# Binding Chemistry at a Mixed Acidic and Apolar Surface: A Nanobody against a DUF1659 Protein

The target is a DUF1659 domain-containing protein from Clostridiaceae bacterium 14S0207. The chosen site poses a mixed chemical problem. Its strands carry glutamates and a tyrosine, which invite positive charge and aromatic or polar contact. Beside them, a loop of small and apolar residues, including alanines and a proline, runs into a threonine and a histidine and offers exposed backbone as well as greasy surface. A binder must satisfy both regions at once.

Target sequence: MAIENVVIKTKLKIEYTDGYNEKTGEEIIKTRDYGNIKASAKNEDLYDVAHAMSSVMAAPTHGYLRCDESELLKGDE

The binder is a nanobody, numbered here sequentially along its chain. Its three variable loops are CDR1, CDR2 and CDR3.

Starting nanobody sequence: EVQLQESGGGLVQAGGSLRLSCAASGRTSGITAMGWFRQAPGKEREFVAEISWFNGGTYYADSVKGRFTISRDNAKNTVYLQMNSLKPEDTAVYYCAAVVRGYGYEKYWGQGTQVTVSS

In the starting model, CDR2 covers the target's Ala58 to Tyr64 stretch, while CDR3 places binder Arg101 and Lys107 near target Glu15 and Glu27. Structures and binding effects alike are computed estimates, and only experiment could confirm them. Each variant below is compared with the template, meaning the best design so far.

## 1. F54Y

Grafting F54Y onto the template is predicted to leave its grip on the target unchanged. Position 54 lies in CDR2, where the binder's Phe54 rests against target Thr61, His62, Gly63 and Tyr64. Tyr54 keeps all four contacts, and its added hydroxyl finds no partner there. Retention of the aromatic ring probably accounts for the similar result. The substitution is not carried forward, and Phe54 stays.

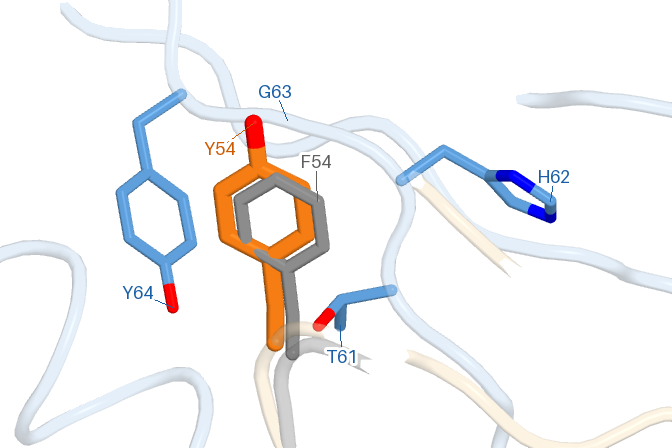
Close-up of F54Y, with the old side chain in gray, the new one in orange and target residues Thr61, His62, Gly63 and Tyr64 in blue. Dashes in these pictures mark polar contacts in a single prediction; only those that persist from model to model count as bonds in the text.

## 2. N55Y/G57I

N55Y/G57I leaves the nanobody a much weaker binder, by prediction. Both positions are in CDR2. In the template, Asn55 hydrogen-bonds to the backbone of target Ser54, Met57, Ala59 and Thr61, and to the Thr61 side chain; Gly57 only grazes Ala58, Ala59 and Pro60. The variant has no reliably modelled placement, so its new contacts cannot be read. A bulky tyrosine may be unable to replace the compact amide of Asn55, but the pair does not separate the two effects. The template is retained.

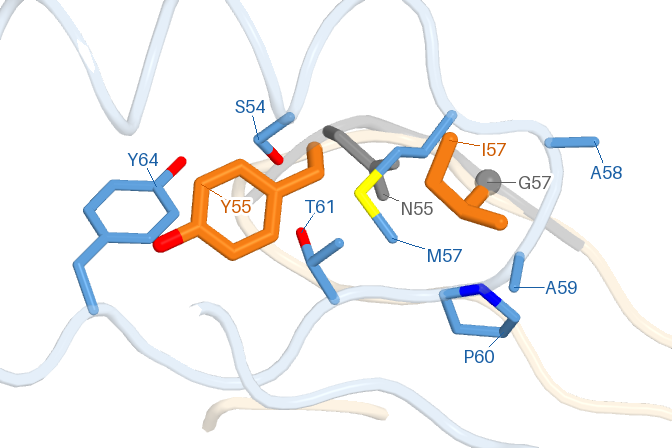
N55Y/G57I laid onto the earlier design's pose, with target residues Ser54, Met57, Ala58, Ala59, Pro60, Thr61 and Tyr64.

## 3. S52F

In silico, the S52F variant's affinity declines sharply relative to the template. Ser52, in CDR2, touches target Pro60 and Thr61 and hydrogen-bonds to the backbone of Thr61. No dependable position emerges for Phe52. Phenylalanine is much larger and has no side-chain group able to make that hydrogen bond, which plausibly explains the loss. Ser52 remains in the template.

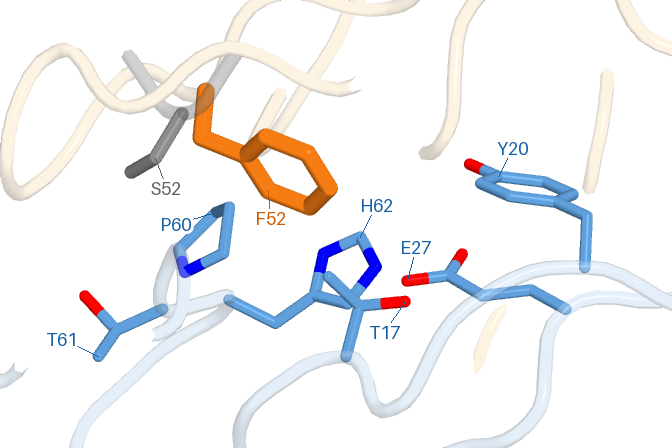
Close-up of S52F, with target residues Thr17, Tyr20, Glu27, Pro60, Thr61 and His62.

## 4. F54L/Y59L

Grafting F54L/Y59L onto the template improves its predicted grip on the target. Both substitutions fall in CDR2. Leu54 still meets target Thr61, His62 and Tyr64 but gives up Gly63. Tyr59 had contacted Thr17, Gly19, Tyr20 and Pro60; Leu59 keeps all of these except Tyr20. Binder Glu50 also loses a hydrogen bond to Tyr20. The contact changes are mostly losses and do not explain the gain, nor can it be assigned to either leucine. Both are carried forward.

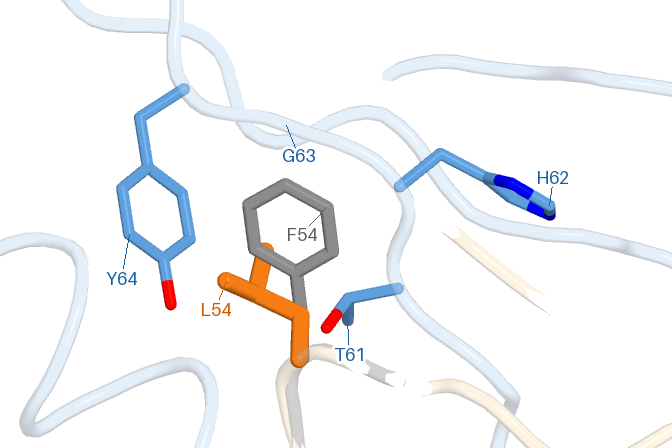
Close-up of F54L, with target residues Thr61, His62, Gly63 and Tyr64.

## 5. L54S/T58Y

L54S/T58Y leaves the nanobody a weaker binder, according to the model. In the template, Leu54 provides apolar contact with target Thr61, His62 and Tyr64. Ser54 instead hydrogen-bonds to Thr61, through both its backbone and its side chain. Next along CDR2, Tyr58 keeps the backbone-to-backbone hydrogen bond with target Ala58 that Thr58 made, and adds no listed contact. The loss of apolar surface at position 54 may outweigh the new polar contacts, though the two substitutions are not separated. Neither is kept.

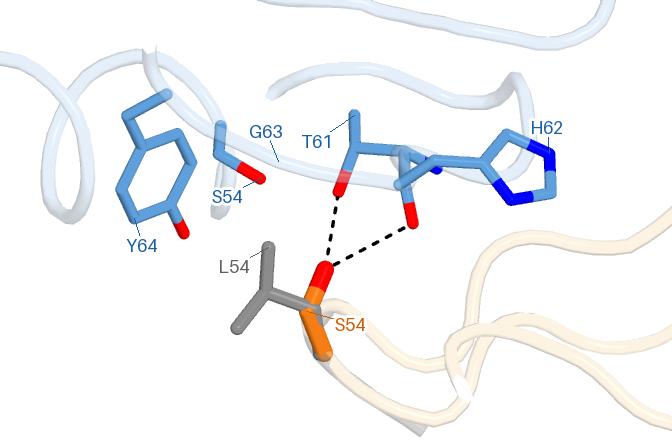
Close-up of L54S, with target residues Ser54, Thr61, His62, Gly63 and Tyr64.

## 6. S52R/G57R

In silico, the S52R/G57R variant's affinity falls far below that of the template. Ser52 again supplies contact with target Pro60 and Thr61 and a hydrogen bond to the Thr61 backbone, while Gly57 only brushes Ala58, Ala59 and Pro60. Neither arginine is placed with confidence. Two long, positively charged side chains in CDR2 may crowd this stretch, but which one does the harm is unresolved. Ser52 and Gly57 stay.

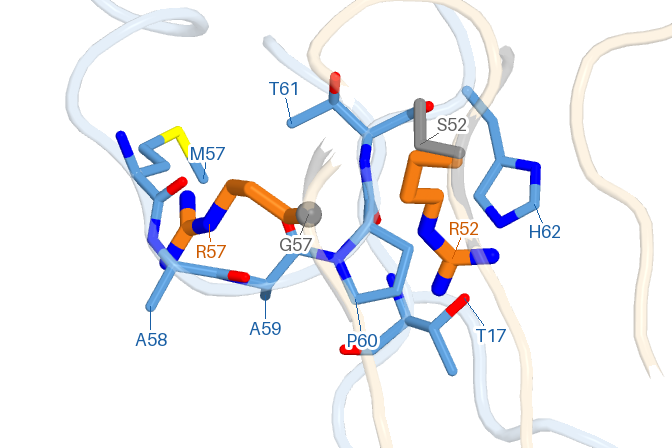
S52R/G57R laid onto the earlier design's pose, with target residues Thr17, Met57, Ala58, Ala59, Pro60, Thr61 and His62.

## 7. A33S/L54Y

Grafting A33S/L54Y onto the template loosens its predicted grip on the target. Position 33, in CDR1, makes only slight contact with target His62 as either alanine or serine. In CDR2, Tyr54 meets Thr61, His62 and Tyr64, as Leu54 did, and regains Gly63. Binder Glu50 loses its contact with target Glu27. These changes do not clearly explain the decline, and the pair leaves its source open. The template keeps Ala33 and Leu54.

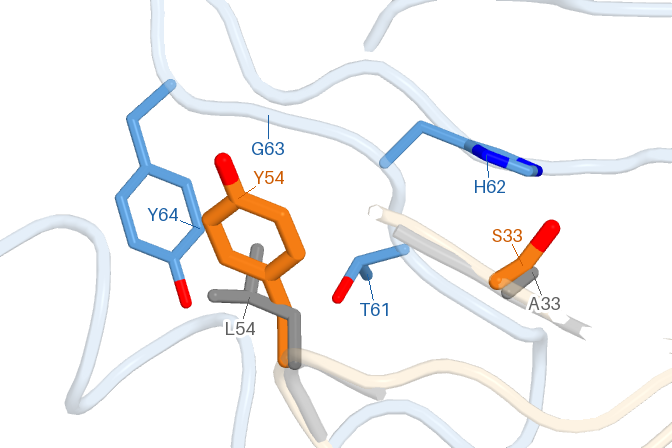
Close-up of L54Y/A33S, with target residues Thr61, His62, Gly63 and Tyr64.

## 8. A33V/G57R

A33V/G57R leaves the nanobody a stronger binder, by prediction. In CDR1, Ala33 hardly reached target His62, whereas Val33 rests firmly against it. In CDR2, Gly57 had only marginal contact with Ala58, Ala59 and Pro60; Arg57 lies against all three and hydrogen-bonds to the backbone of Met57. Larger side chains at both positions probably fill more of the interface, but the two contributions are not separated here. Both substitutions enter the template.

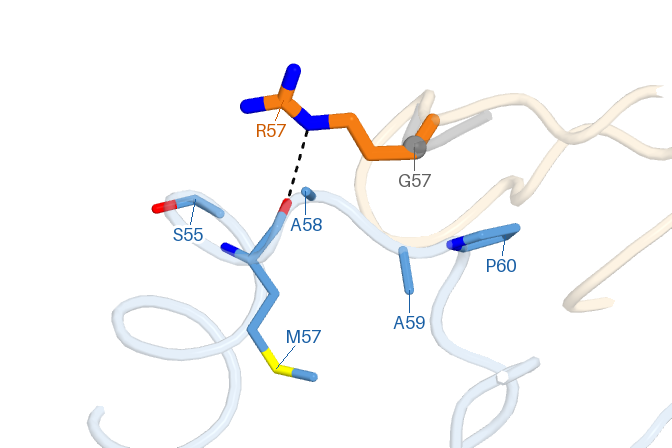
Close-up of G57R, with target residues Ser55, Met57, Ala58, Ala59 and Pro60.

## 9. Y105R

In silico, the Y105R variant's affinity improves over the template. Position 105 is in CDR3, where Tyr105 now makes only faint contact with target Glu27 and His62. Arg105 forms a salt bridge with Glu27, hydrogen-bonds to His62 and lies against Ile29. Nearby, binder Arg101 gains contacts with His62 and Gly63. Pairing a positive charge with an acidic residue is the likely benefit, and this substitution was made alone. Arg105 is carried forward.

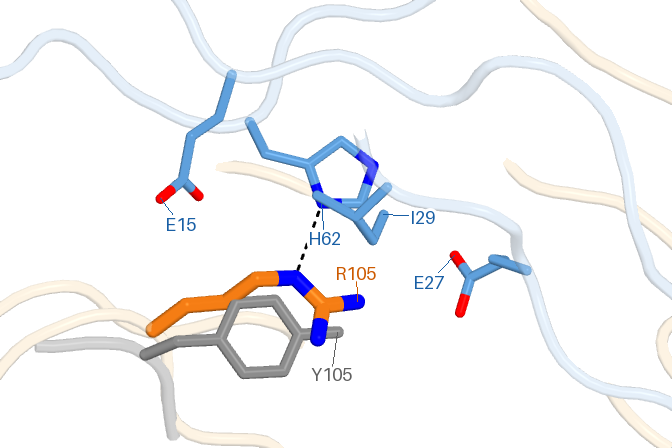
Close-up of Y105R, with target residues Glu15, Glu27, Ile29 and His62.

## 10. E50Y/V99S

Grafting E50Y/V99S onto the template greatly loosens its predicted grip on the target. In CDR2, Glu50 hydrogen-bonds to target Thr17 and His62, although its negative charge sits close to Glu27. Tyr50 removes that like-charge proximity and hydrogen-bonds to Glu27, but loses both earlier hydrogen bonds. In CDR3, position 99 barely meets His62 before or after. The lost polar partners may matter more than the relieved repulsion, though the pair is not resolved. Glu50 and Val99 stay.

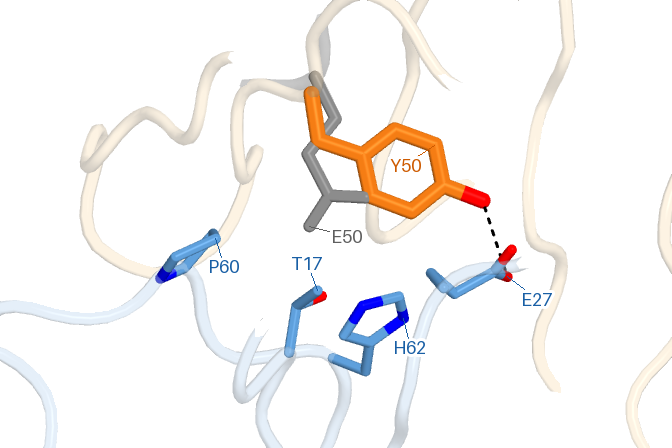
Close-up of E50Y, with target residues Thr17, Glu27, Pro60 and His62.

## 11. L54I/K107Y

L54I/K107Y leaves the nanobody a far weaker binder in the computed comparison. In CDR2, Ile54 touches target His62 and Tyr64 just as Leu54 does. In CDR3, Lys107 forms a salt bridge with Glu27, whereas Tyr107 only skims Glu27 and Ile29. Loss of a positive charge opposite an acidic residue is a plausible cause, but Ile54 cannot be cleared without a separate test. Neither substitution is retained.

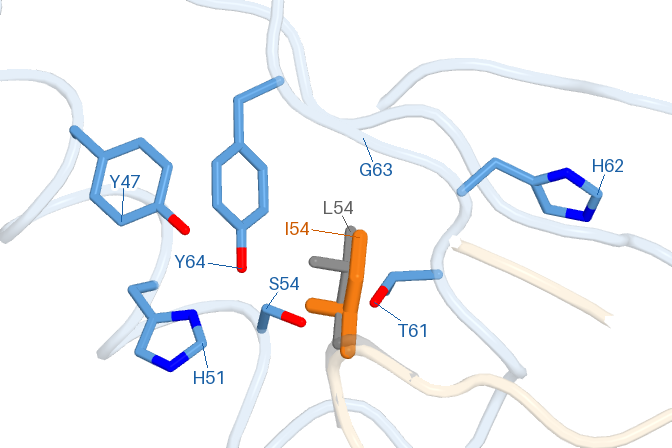
Close-up of L54I, with target residues Tyr47, His51, Ser54, Thr61, His62, Gly63 and Tyr64.

## 12. N55Q/T58I

In silico, the N55Q/T58I variant's affinity drops far below that of the template. In CDR2, Asn55 hydrogen-bonds to the backbone of target Ser54 and Ala59 and lies against Ser54 and Thr61; Thr58 barely reaches Pro60. The model cannot settle the altered residues into a credible position. Glutamine retains the amide but is longer, so the fit around position 55 may be sensitive to length. Isoleucine's share remains unknown. The template is unchanged.

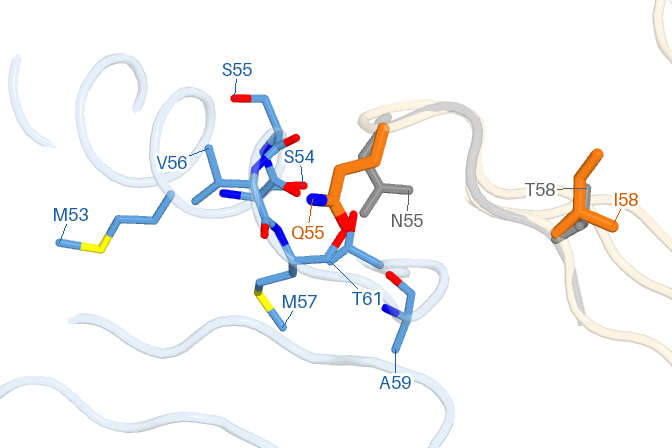
N55Q/T58I laid onto the earlier design's pose, with target residues Met53, Ser54, Ser55, Val56, Met57, Ala59 and Thr61.

## 13. R57D/L59I

Grafting R57D/L59I onto the template loosens its predicted grip on the target. Both positions are in CDR2. Arg57 hydrogen-bonds to the Met57 backbone and covers target Ala58, Ala59 and Pro60. Asp57 hydrogen-bonds to the Ala59 backbone instead and no longer touches Ala58. Ile59 preserves Leu59's contacts with Thr17, Gly19 and Pro60. The shorter aspartate probably covers less of the loop, although Ile59 could also contribute. Arg57 and Leu59 remain.

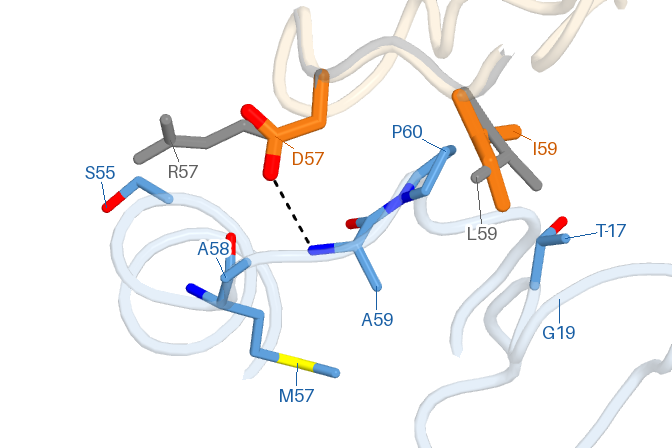
Close-up of R57D/L59I, with target residues Thr17, Gly19, Ser55, Met57, Ala58, Ala59 and Pro60.

## 14. T32Y/V33N

T32Y/V33N leaves the nanobody a much weaker binder, as modelled. Both positions are in CDR1. Thr32 hydrogen-bonds to the backbone of target His62; Tyr32 contacts His62 and Gly63 instead. Val33 offers His62 an apolar surface, whereas Asn33 still touches it and adds a hydrogen bond. Elsewhere, binder Arg101 loses its salt bridge with Glu15, although Arg105 gains one. The local contacts do not explain so large a decline, and neither change can be singled out. Thr32 and Val33 stay.

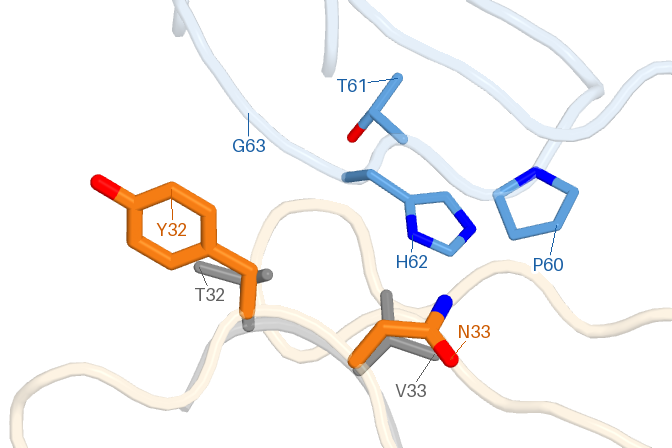
Close-up of T32Y/V33N, with target residues Pro60, Thr61, His62 and Gly63.

## 15. N55L/V99F

In silico, the N55L/V99F variant's affinity is far poorer than the template's. In CDR2, Asn55's hydrogen bonds to the backbone of target Ser54 and Ala59 disappear, and Leu55 rests against His51 and Ser54. In CDR3, Phe99 makes fuller contact with Glu27 and His62 than Val99 did. Leucine's apolar side chain cannot replace the lost hydrogen bonds, a likely but unisolated cause. The template retains Asn55 and Val99.

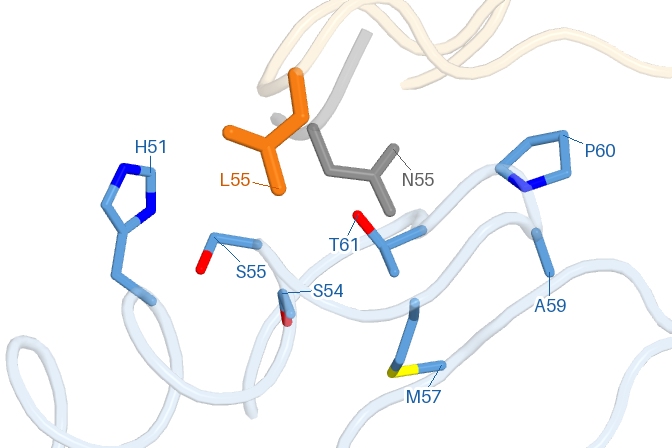
Close-up of N55L, with target residues His51, Ser54, Ser55, Met57, Ala59, Pro60 and Thr61.

## 16. V33N/R57T

Grafting V33N/R57T onto the template severely loosens its predicted grip on the target. In CDR1, Asn33 adds a hydrogen bond to target His62 while still touching it. In CDR2, Thr57 hydrogen-bonds to the Thr61 backbone but gives up Arg57's bond to the Met57 backbone and its cover over Ala58, Ala59 and Pro60. The shorter threonine may leave the loop less well covered, but Asn33 could be equally responsible. Neither substitution is kept.

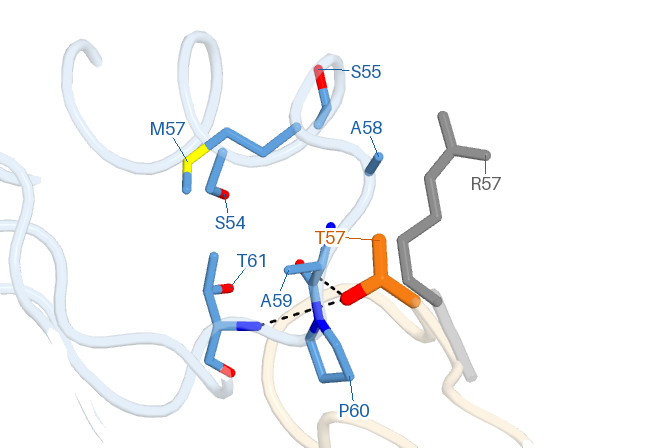
Close-up of R57T, with target residues Ser54, Ser55, Met57, Ala58, Ala59, Pro60 and Thr61.

## 17. L54T

L54T leaves the nanobody a weaker binder, by prediction. Here the CDR2 position is changed alone. Leu54's contacts with target His62 and Tyr64 vanish, and Thr54 hydrogen-bonds to both the backbone and side chain of Thr61. The polar gain apparently does not compensate for the lost apolar contact. Leu54 stays in the template.

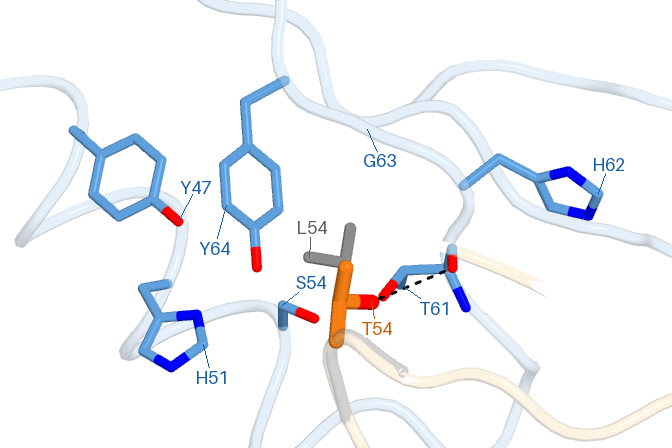
Close-up of L54T, with target residues Tyr47, His51, Ser54, Thr61, His62, Gly63 and Tyr64.

## 18. R57G

In silico, the R57G variant's affinity declines relative to the template. This single CDR2 substitution removes Arg57's hydrogen bond to the Met57 backbone and reduces its cover over target Ala58, Ala59 and Pro60 to faint contact. Binder Arg101 also loses its contacts with His62 and Gly63. Glycine has no side chain with which to replace those of arginine, the probable reason for the decline. Arg57 is retained.

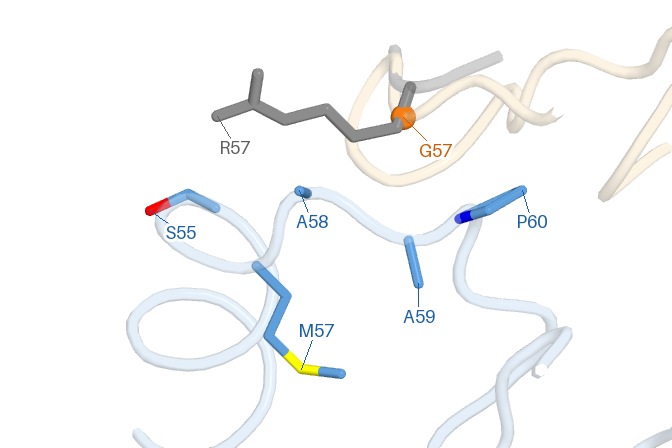
Close-up of R57G, with target residues Ser55, Met57, Ala58, Ala59 and Pro60.

## The resulting design

The overall best design is the template reached with Y105R. It carries A33V, F54L, G57R, Y59L and Y105R, and is predicted to bind far better than the starting nanobody.

Final nanobody sequence: EVQLQESGGGLVQAGGSLRLSCAASGRTSGITVMGWFRQAPGKEREFVAEISWLNGRTLYADSVKGRFTISRDNAKNTVYLQMNSLKPEDTAVYYCAAVVRGYGREKYWGQGTQVTVSS

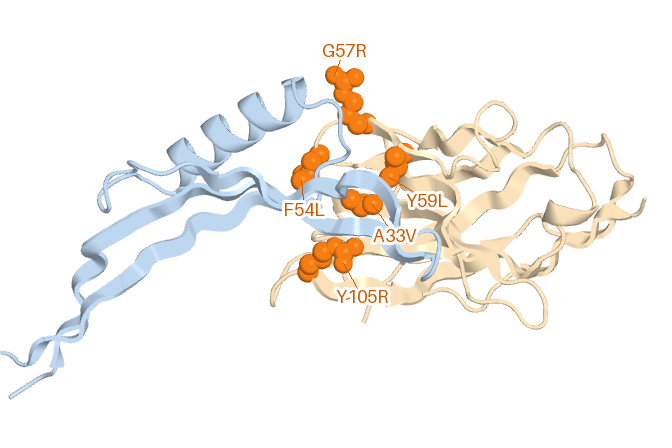
The whole final complex, with the target in pale blue, the binder in pale orange and side chains that differ from the start shown as orange spheres.

## What this target wants from a binder

The predictions favor a CDR2 that combines small polar, apolar and long basic side chains, each in its own place. Position 52 favors serine: phenylalanine alone is sharply unfavorable, and arginine fails in a pair. Position 55 favors asparagine, whose compact amide reaches the target backbone around Ser54 and Ala59. Tyrosine, glutamine and leucine all accompany large predicted losses there, though always with a second substitution.

Position 54 favors leucine against His62 and Tyr64. Threonine alone weakens the predicted binding, and serine points the same way in a pair. Tyrosine matches the original phenylalanine but accompanies a decline when it replaces leucine alongside A33S. Position 57 favors arginine across Ala58, Ala59 and Pro60, since reverting it to glycine costs predicted affinity; aspartate and threonine also fare poorly, but in pairs. Leucine at position 59 is acceptable, with its own contribution unresolved.

In CDR3, the acidic patch favors positive charge. Arg105 improves the prediction on its own by engaging Glu27, and keeping Lys107 beside it seems prudent. This does not mean that every acidic binder residue should go: replacing Glu50, together with Val99, accompanies a large loss. In CDR1, valine at position 33 suits His62 in the best design, while both pairs containing asparagine there fare much worse.

The advice, then, is to avoid bulk at position 52, to avoid trading the apolar contact at position 54 for small polar groups, and to avoid leaving position 57 bare. The separate effects of positions 32, 58 and 99 remain open, because each was changed only alongside another residue.